Engineer: The target is a WHG domain-containing protein from the Terrabacteria group: MAAVNARSVAKALNCSTQPIFSYFSGMDDLKNALDQKAHDVFEQTVSEEAKDCPALEGSSNAYVRFATEQPRLFAHMFLREDGGMQSFGSELAREPMITAEASEKGLDSEKAKRVCEDVMLYAHGLAAMQATGRTNFTQPQIAQRVHEMHEMLLKK

The starting nanobody, numbered sequentially along its chain, is: QVQLQESGGGLVQAGGSLRLSCAASGRTFNIGLMGWFRKAPGKEREFVAAIILSKDKTYYADSVKGRFAFSRDNAKNTVYLQMNSLKPEDTAVYYCVAAPSAFLLFFGGLMRVYWGQGTQVTVSS

Folding the sequences together gives this model.
């Protein structure tokens, strides 16, 4: 965890380093608490954003919103060299979303896979731009951009 | 920590039926996806069915569509897989999976994906 230390965790939790060491039995406990907090915040964001949207667009919008509202947690969770033993890119991890897209849009599985991957790459780019302050889109602007990219990819 | 316990596997003749159960216990994040994957000897692990809870919709792999039915009991944090018209090709260890969302399964990262220990389903010809 070369990128994680007591000061960086204190900033992510918006508190000083001194109380953190008082409440945790070491760096391992601190990293676990950060992971739990990141999970809780992300799950709340997904619940709010995905409720009434196409599955792919709702998930993408939530991803960008999380990056916008919680840029340090976003980086901690998703911008890791080691993948955190949670697999990214496993074909099996993608199948539920690809199956949903194929069903919702009437696509064969190969087209659905391509559309999902490209929308998610686009959402990742938006998320990175938002998290670093290089763009300052509102959430409605994000949703519109995701929707427009999704529609464009469906036409190809 | 979430624990997933599958049950309901066994031996059945082709054309028969089985019902798998998966109960989730322990302290959890909000679960956004629950589903089933299977692993046959000599084959890669394969997606079977899942519910994306934010959509309240269930999705099936083509190989099982029309034969398998997914259901859930939210009060018990339990999902079921009703498997009808079983074929020898359905022989596998069936794993329950739970995750905060399908999105997390797609992007990965530090988010936790929970797998059960598996239950054997054997379909004799």
């Amino acid at each position: 965890m070369a990128a994680v230390n007591a000061r960086s965790v204190a900033k992510a939790l918006n508190c000083s380093t001194q109380p953190i060491f008082s409440y945790f039995s070491g760096m391992d406990d601190l990293k676990n608490a950060l992971d739990q907090k990141a999970h809780d915040v992300f799950e709340q964001t997904v619940s709010e954003e995905a409720k009434d949207c196409p599955a792919l667009e709702g998930s993408s919008n939530a991803y960008v919103r999380f990056a916008t509202e919680q840029p340090r947690l976003f980086a901690h969770m998703f911008l890791r060299e080691d993948g955190g033993m949670q697999s990214f890119g496993s074909e099996l991890a993608r199948e539920p979303m690809i199956t949903a897209e194929a069903s919702e849009k009437g696509l064969d599985s190969e087209k659905a896979k391509r559309v999902c991957e490209d929308v998610m790459l686009y959402a990742h780019g938006l998320a990175a731009m938002q998290a670093t302050g290089r763009t300052n889109f509102t959430q409605p602007q994000i949703a519109q951009r995701v929707h427009e990219m999704h529609e464009m990819l469906l036409k190809k | 920590q979430v624990q997933l316990q599958e049950s309901g596997g066994g031996l059945v003749q082709a054309g028969g039926s089985l019902r798998l159960s998966c109960a989730a216990s322990g302290r959890t994040f909000n679960i956004g996806l629950m589903g089933w994957f299977r692993k046959a000897p000599g084959k890669e692990r394969e997606f079977v069915a899942a519910i994306i809870l934010s959509k309240d919709k269930t999705y099936y792999a083509d190989s099982v569509k029309g034969r398998f039915a997914f259901s859930r009991d939210n009060a018990k944090n339990t999902v079921y897989l009703q498997m009808n018209s079983l074929k020898p090709e359905d022989t596998a260890v069936y794993y329950c999976v739970a995750a905060p969302s399908a999105f997390l399964l797609f992007f990965g990262g530090l988010m936790r994906v929970y797998w059960g220990q598996g239950t054997q389903v054997t379909v004799s010809s």

Analyst: Every structure and binding outcome here is predicted from modeled complexes, not measured.

Engineer: What is the expected outcome of mutating the binder's asparagine 30 to aspartate and serine 54 to asparagine?

Analyst: Probably diminished binding, so the starting design remains the parent. In CDR1, Asn30 rests against target Glu43, while Ser54 in CDR2 grazes target Ala50 and Lys51. The variant has no reliable pose. Aspartate may repel Glu43, but neither mutation is isolated.

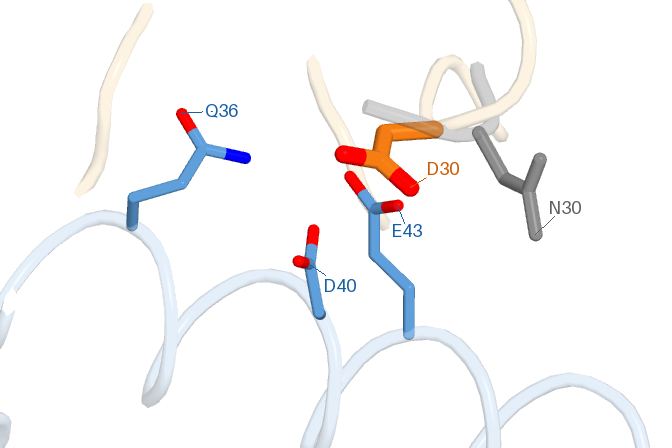
Asparagine 30 (gray) to aspartate (orange), overlaid on the parent's pose, with target Gln36, Asp40 and Glu43 (blue). Dashes in these pictures mark polar contacts in a single prediction; the description keeps to bonds found in a majority of the models.

Engineer: Report the expected outcome of alanine 102 to leucine with arginine 112 to tyrosine, relative to the parent.

Analyst: Likely much improved, and both CDR3 mutations carry forward. Ala102 only brushes the target, whereas Leu102 packs against its Pro96 and Met97, plausibly burying more nonpolar surface. Position 112 trades a backbone hydrogen bond to target His39 for packing against it. The pose also shifts, and the credit cannot be divided.

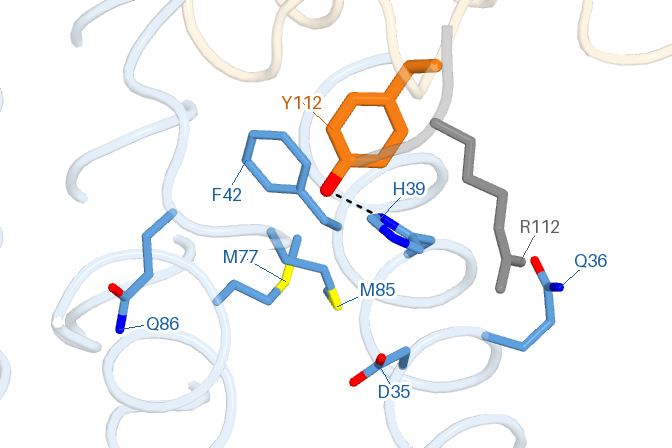
Arginine 112 to tyrosine, with target Asp35, His39 and Met77.

Engineer: Would asparagine 30 to serine with tyrosine 112 to arginine make a stronger or weaker candidate?

Analyst: Much weaker, the prediction suggests. Either residue at 30 only skims target Glu43. Arg112 still meets target His39 and adds a hydrogen bond to Gln36, but the pose shifts, separating binder Phe106 from target Leu56 and binder Phe107 from target Ser60. That lost packing may outweigh the new bond.

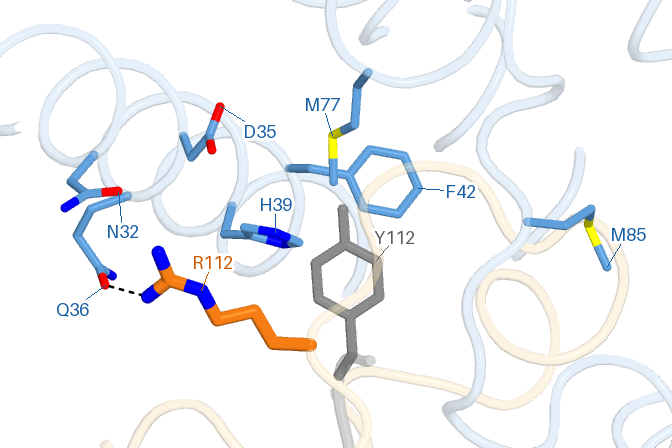
Tyrosine 112 to arginine, with target Gln36 and His39.

Engineer: What should we expect from proline 100 to glycine?

Analyst: Probably greatly diminished binding. Pro100 in CDR3 lies against target Glu43, and the glycine variant cannot be placed confidently. Proline restricts the backbone while glycine frees it, so this loop may lose a useful shape.

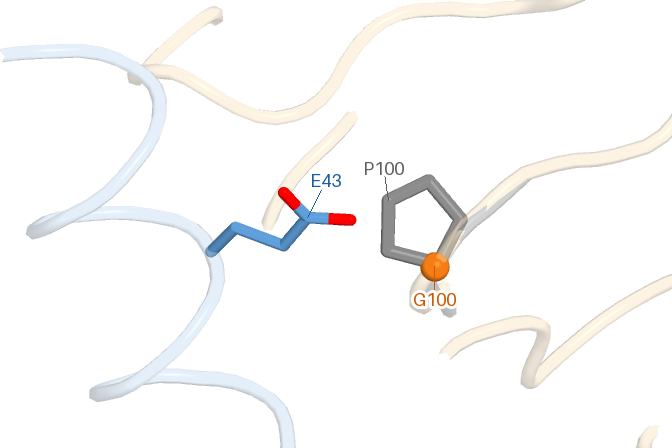
Proline 100 to glycine, overlaid on the parent's pose, with target Glu43.

Engineer: How does leucine 110 to threonine compare with the parent?

Analyst: Predicted binding is badly impaired. Leu110 in CDR3 sits against target Leu92 and Ala93, while Thr110 instead hydrogen-bonds to target Gln86. A small polar side chain seems a poor exchange for that hydrophobic contact.

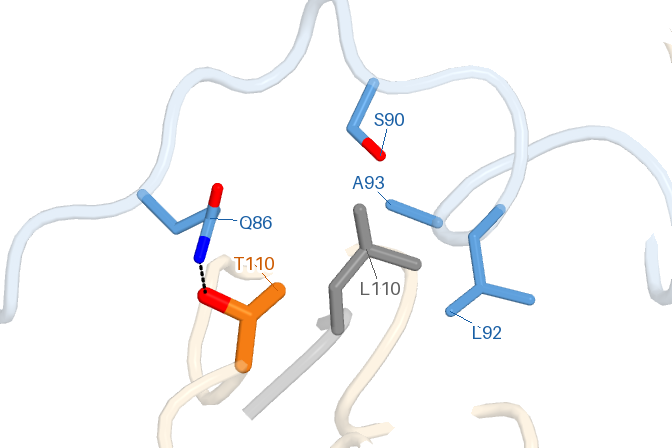
Leucine 110 to threonine, with target Gln86, Leu92 and Ala93.

Engineer: Is phenylalanine 103 to lysine a stronger or weaker candidate?

Analyst: Far weaker, as modeled. Phe103 in CDR3 nestles among target Phe42, Val46, Ser59, Ala62 and Tyr63. With lysine, no dependable pose emerges, plausibly because burying a charge in this largely nonpolar pocket is costly.

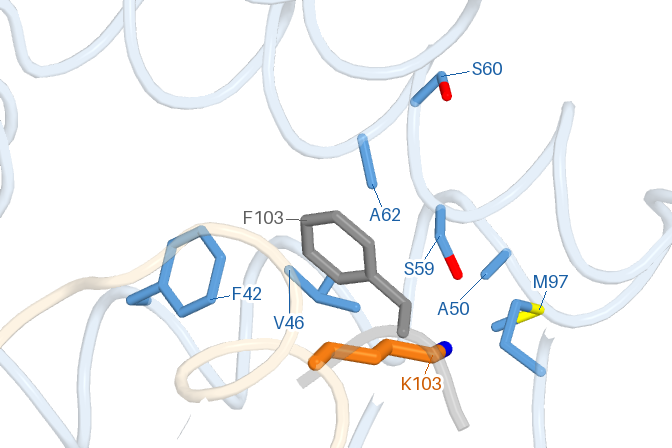
Phenylalanine 103 to lysine, with target Phe42, Val46, Ser59 and Ala62.

Engineer: What is the expected outcome of leucine 102 to proline?

Analyst: Probably a large loss of binding. Leu102 covers target Pro96 and Met97, and the variant's placement is uncertain. Proline has less reach and no backbone amide hydrogen, so it may both sacrifice packing and distort CDR3.

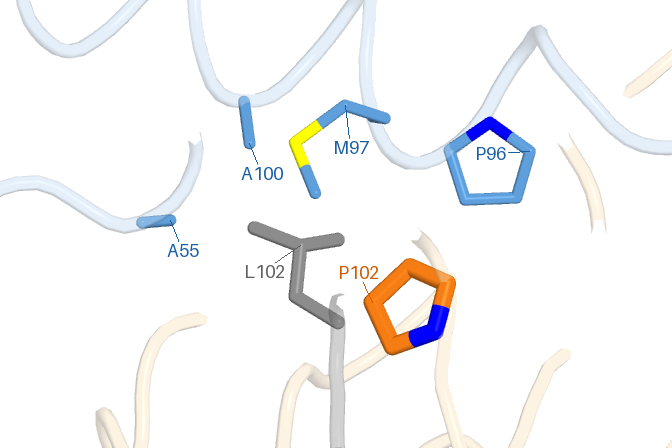
Leucine 102 to proline, with target Pro96 and Met97.

Engineer: Relative to the parent, how do phenylalanine 106 to tyrosine, glycine 109 to serine and tyrosine 112 to arginine fare together?

Analyst: Binding is expected to be severely impaired. Tyr106 keeps target Arg94 and Met120 but exchanges Leu56, Met97 and Cys116 for Gly89 and Ala93. Position 109 stays peripheral, and Arg112 adds target Gln36 and Glu43 to its His39 contact. The hydroxyl at 106 may suit its greasy surroundings poorly, though any of these CDR3 mutations could contribute.

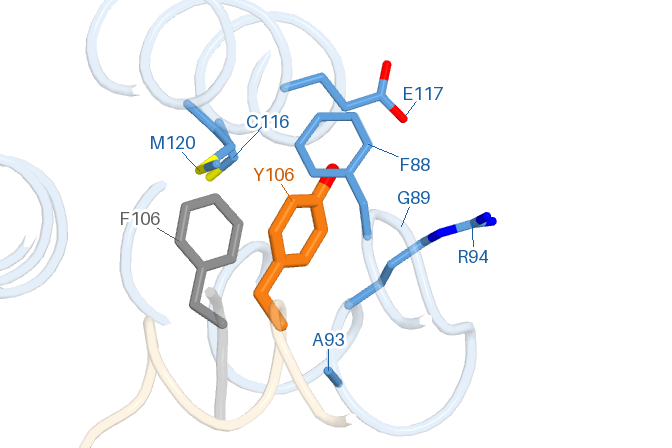
Phenylalanine 106 to tyrosine, with target Gly89, Arg94, Cys116 and Met120.

Engineer: Would proline 100 to tyrosine, leucine 110 to isoleucine and tyrosine 112 to lysine give a stronger or weaker design?

Analyst: Much weaker, by prediction. In the parent, these positions meet target Glu43, the Leu92 and Ala93 patch, and His39, respectively. The variant has no trustworthy pose, so contacts cannot distinguish the effects of added bulk, altered branching and new charge.

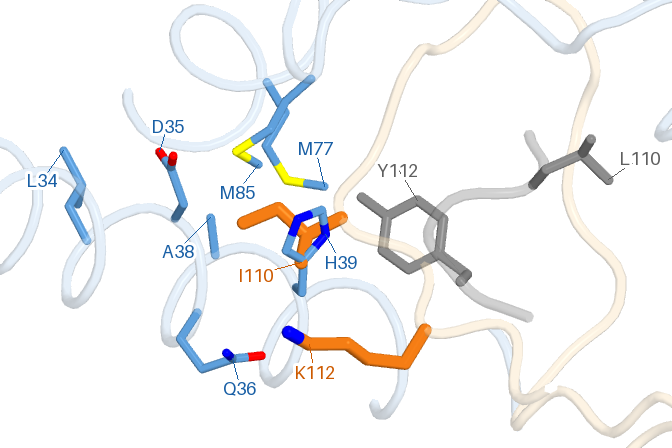
Leucine 110 to isoleucine and tyrosine 112 to lysine, overlaid on the parent's pose, with target Asp35, His39 and Met77.

Engineer: What do you expect from asparagine 30 to lysine?

Analyst: Probably improved binding, and this becomes the parent. Asn30 hardly reaches target Glu43, whereas Lys30 packs against it and Val46. Its long, positive side chain plausibly suits an acid beside a nonpolar residue. The pose shifts, and Ser54 and Lys55 in CDR2 gain hydrogen bonds to the target backbone at Glu49 and Lys51.

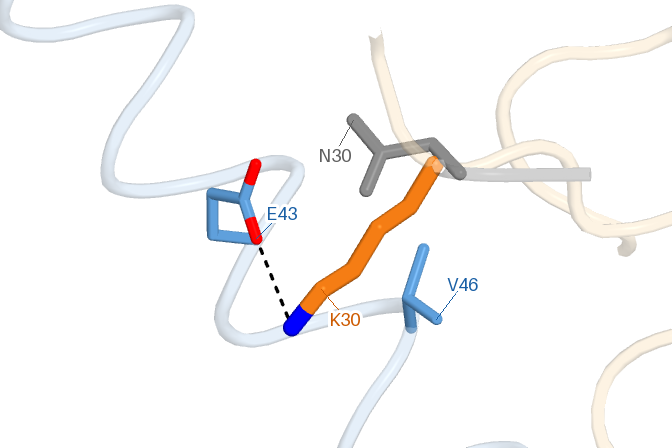
Asparagine 30 to lysine, with target Glu43 and Val46.

Engineer: Report the expected outcome of phenylalanine 106 to tryptophan with tyrosine 114 to histidine.

Analyst: Likely much impaired relative to the parent. Trp106 retains most of its target neighbors, loses Leu56, and gains Ile98 and a backbone hydrogen bond to Ser87. Neither residue at CDR3 position 114 engages steadily. The larger ring may drive the accompanying pose shift, which breaks the CDR2 bonds to target Glu49 and Lys51, but it is not tested alone.

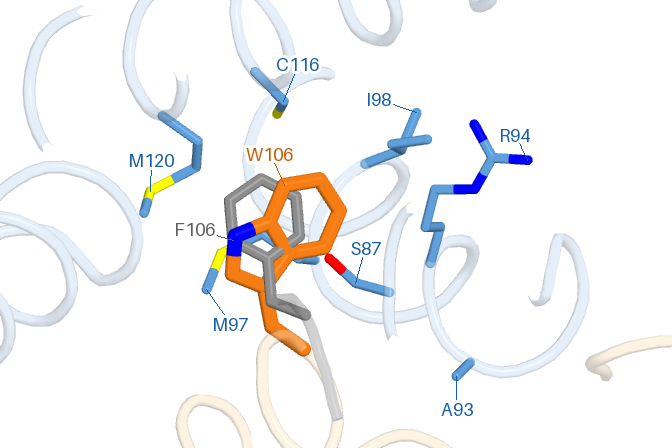
Phenylalanine 106 to tryptophan, with target Ser87, Arg94, Ile98 and Met120.

Engineer: Would leucine 102 to serine be stronger or weaker?

Analyst: Far weaker, the modeling suggests. In this parent, Leu102 lies against target Glu49, Ser59 and Met97, and its backbone hydrogen-bonds to Glu49. Ser102 merely grazes target Ala93 in a different pose. As with proline, the loss suggests this position needs leucine's nonpolar reach.

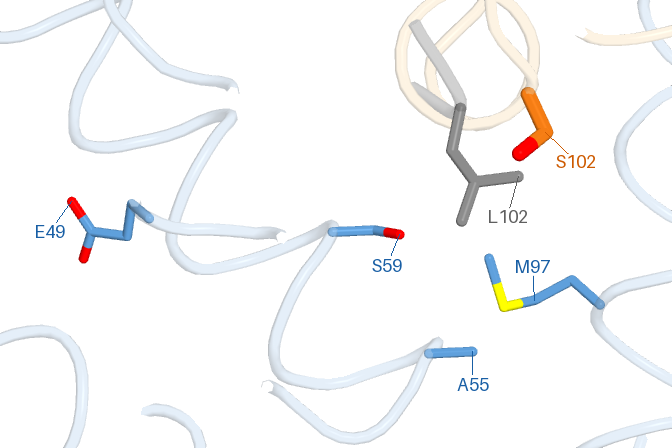
Leucine 102 to serine, with target Glu49, Ser59 and Met97.

Engineer: What is the expected outcome of proline 100 to glycine on the current parent?

Analyst: Probably sharply diminished binding again. Pro100 only skims target Val46, and Gly100 only skims target His39 and Glu43, so direct contacts explain little. The pose shifts and CDR2 loses its bonds to target Glu49 and Lys51, suggesting an indirect effect through loop shape.

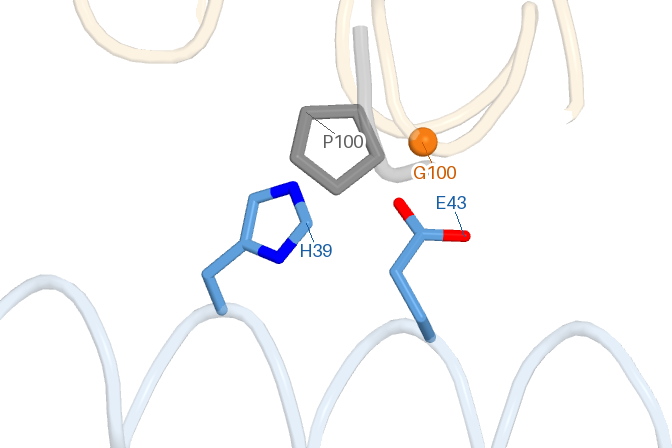
Proline 100 to glycine, with target His39 and Glu43.

Engineer: How does a design with leucine 102 to tyrosine, phenylalanine 107 to isoleucine and tyrosine 112 to leucine compare with the parent?

Analyst: Predicted binding is heavily impaired. Besides the Leu102 contacts, the parent has Phe107 against target Ser60, Tyr63, Phe78, Met120 and Ala123, and Tyr112 against target Met77 and Phe78, bonded to the Met77 backbone. The variant cannot be reliably positioned. Side-chain shape may matter as well as hydrophobicity, though no single mutation can be blamed.

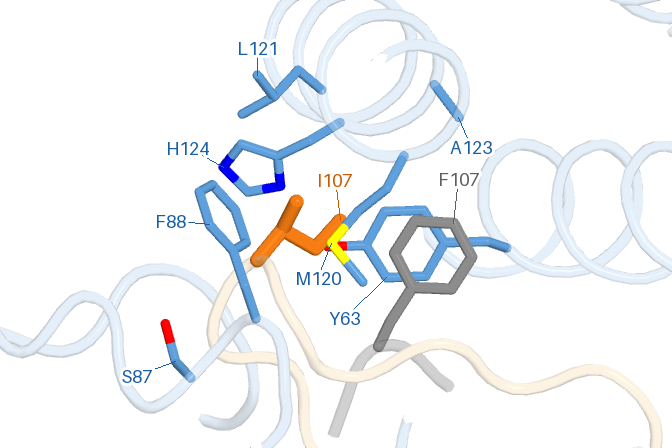
Phenylalanine 107 to isoleucine, overlaid on the parent's pose, with target Tyr63, Met120 and Ala123.

Engineer: Would proline 100 to glycine, phenylalanine 103 to threonine and methionine 111 to arginine make a stronger or weaker candidate?

Analyst: Stronger, it seems from the prediction, and all three carry forward. Thr103 gives up the ring's target contacts, including Tyr63 and Phe78, but keeps Ser59, hydrogen-bonds to it and meets Phe42 and Val46. Gly100 makes little contact. Arg111 replaces an unengaged methionine and approaches target Arg80, a like charge offering no obvious benefit. As the pose shifts, binder Ser101 bonds to target Glu43 and binder Leu104 reaches target Phe78. Glycine, harmful alone, may let the loop settle around threonine, but only the combination is supported.

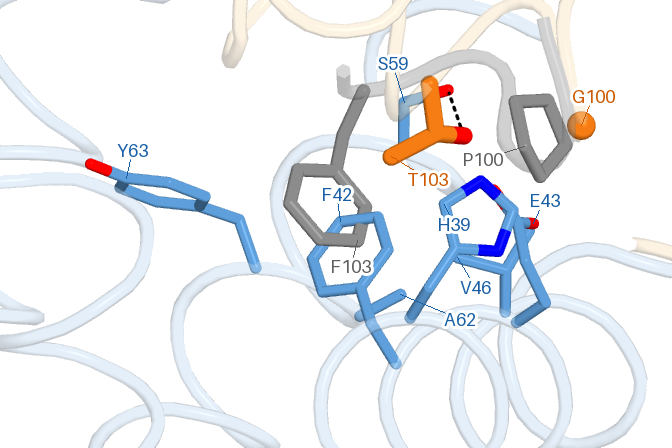
Phenylalanine 103 to threonine and proline 100 to glycine, with target Phe42, Glu43, Val46 and Ser59.

Engineer: What should we expect from phenylalanine 107 to glutamate with glycine 108 to aspartate?

Analyst: Probably far poorer binding. Phe107 fits among target Ser59, Ser60, Tyr63, Met120 and Ala123, while its CDR3 neighbor Gly108 brushes target Phe78 and Ser87. No convincing pose remains, plausibly because acidic side chains resist burial on this uncharged surface.

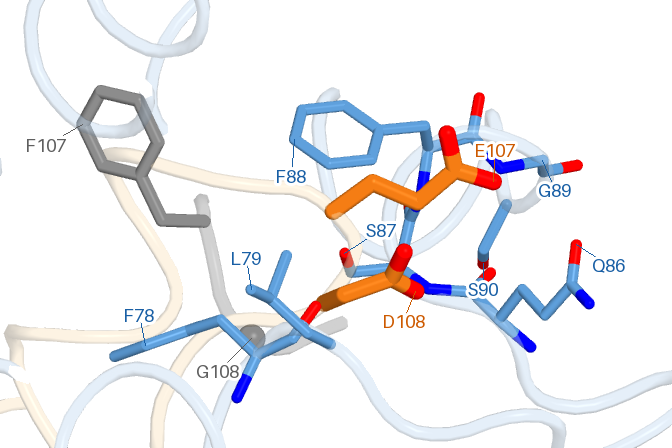
Phenylalanine 107 to glutamate and glycine 108 to aspartate, overlaid on the parent's pose, with target Phe78, Ser87 and Phe88.

Engineer: Report the expected outcome of threonine 103 to leucine, leucine 110 to tyrosine and arginine 111 to glycine.

Analyst: Likely much impaired relative to the parent. Leu103 occupies the pocket but loses the hydrogen bond to target Ser59. Position 110 leaves target Ala93 for Met77 and Arg80, and Gly111 just brushes target Gln86. Binder Ser101 also loses its bond to target Glu43. These losses may outweigh any relief from removing the like charge.

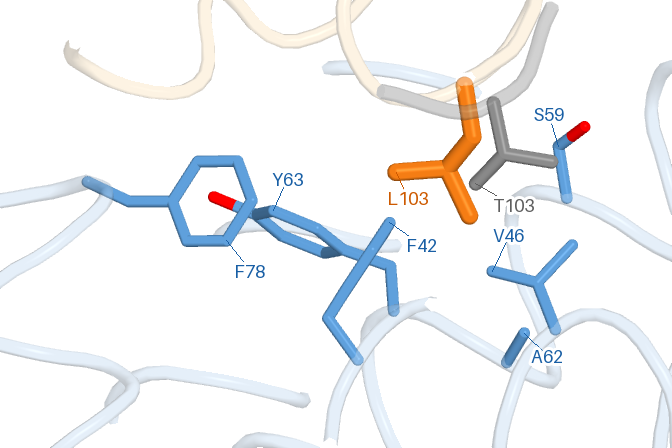
Threonine 103 to leucine, with target Phe42, Ser59, Tyr63 and Phe78.

Engineer: Which design is best overall?

Analyst: The one carrying Lys30, Gly100, Leu102, Thr103, Arg111 and Tyr112, predicted to bind far better than the start: QVQLQESGGGLVQAGGSLRLSCAASGRTFKIGLMGWFRKAPGKEREFVAAIILSKDKTYYADSVKGRFAFSRDNAKNTVYLQMNSLKPEDTAVYYCVAAGSLTLLFFGGLRYVYWGQGTQVTVSS

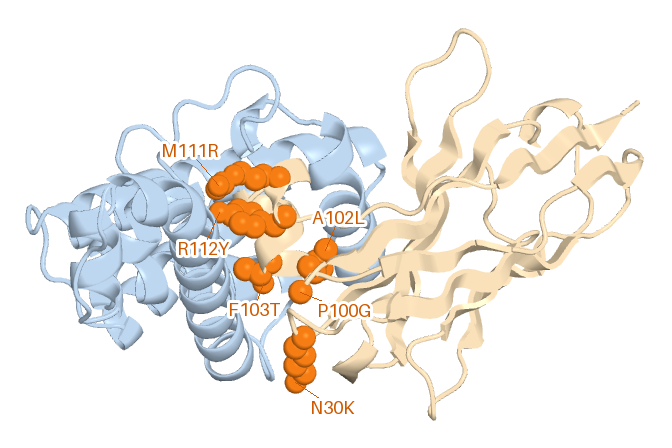
The final complex, with the target pale blue, the binder pale orange and side chains that differ from the start as orange spheres.

Engineer: What does this target want from a binder?

Analyst: The predictions favor a largely hydrophobic CDR3 against the target's helices. That means leucine at 102 for target Pro96 and Met97, phenylalanines at 106 and 107 around target Met120, leucine at 110 by target Ala93, and tyrosine at 112 by target Met77, although the evidence for the aromatics comes from combined mutations. Position 103 favors an uncharged residue: phenylalanine, or threonine when accompanied by Gly100 and Arg111. Outside CDR3, lysine is favored at 30, and the unchanged Phe37, Arg45, Phe47 and Tyr59 cover the target from Leu92 to Glu104.

They disfavor charge in the nonpolar pockets, small polar replacements for those leucines, and glycine at 100 on its own. A new hydrogen bond is no guarantee of improvement, so each mutation is best judged by what happens across the whole interface.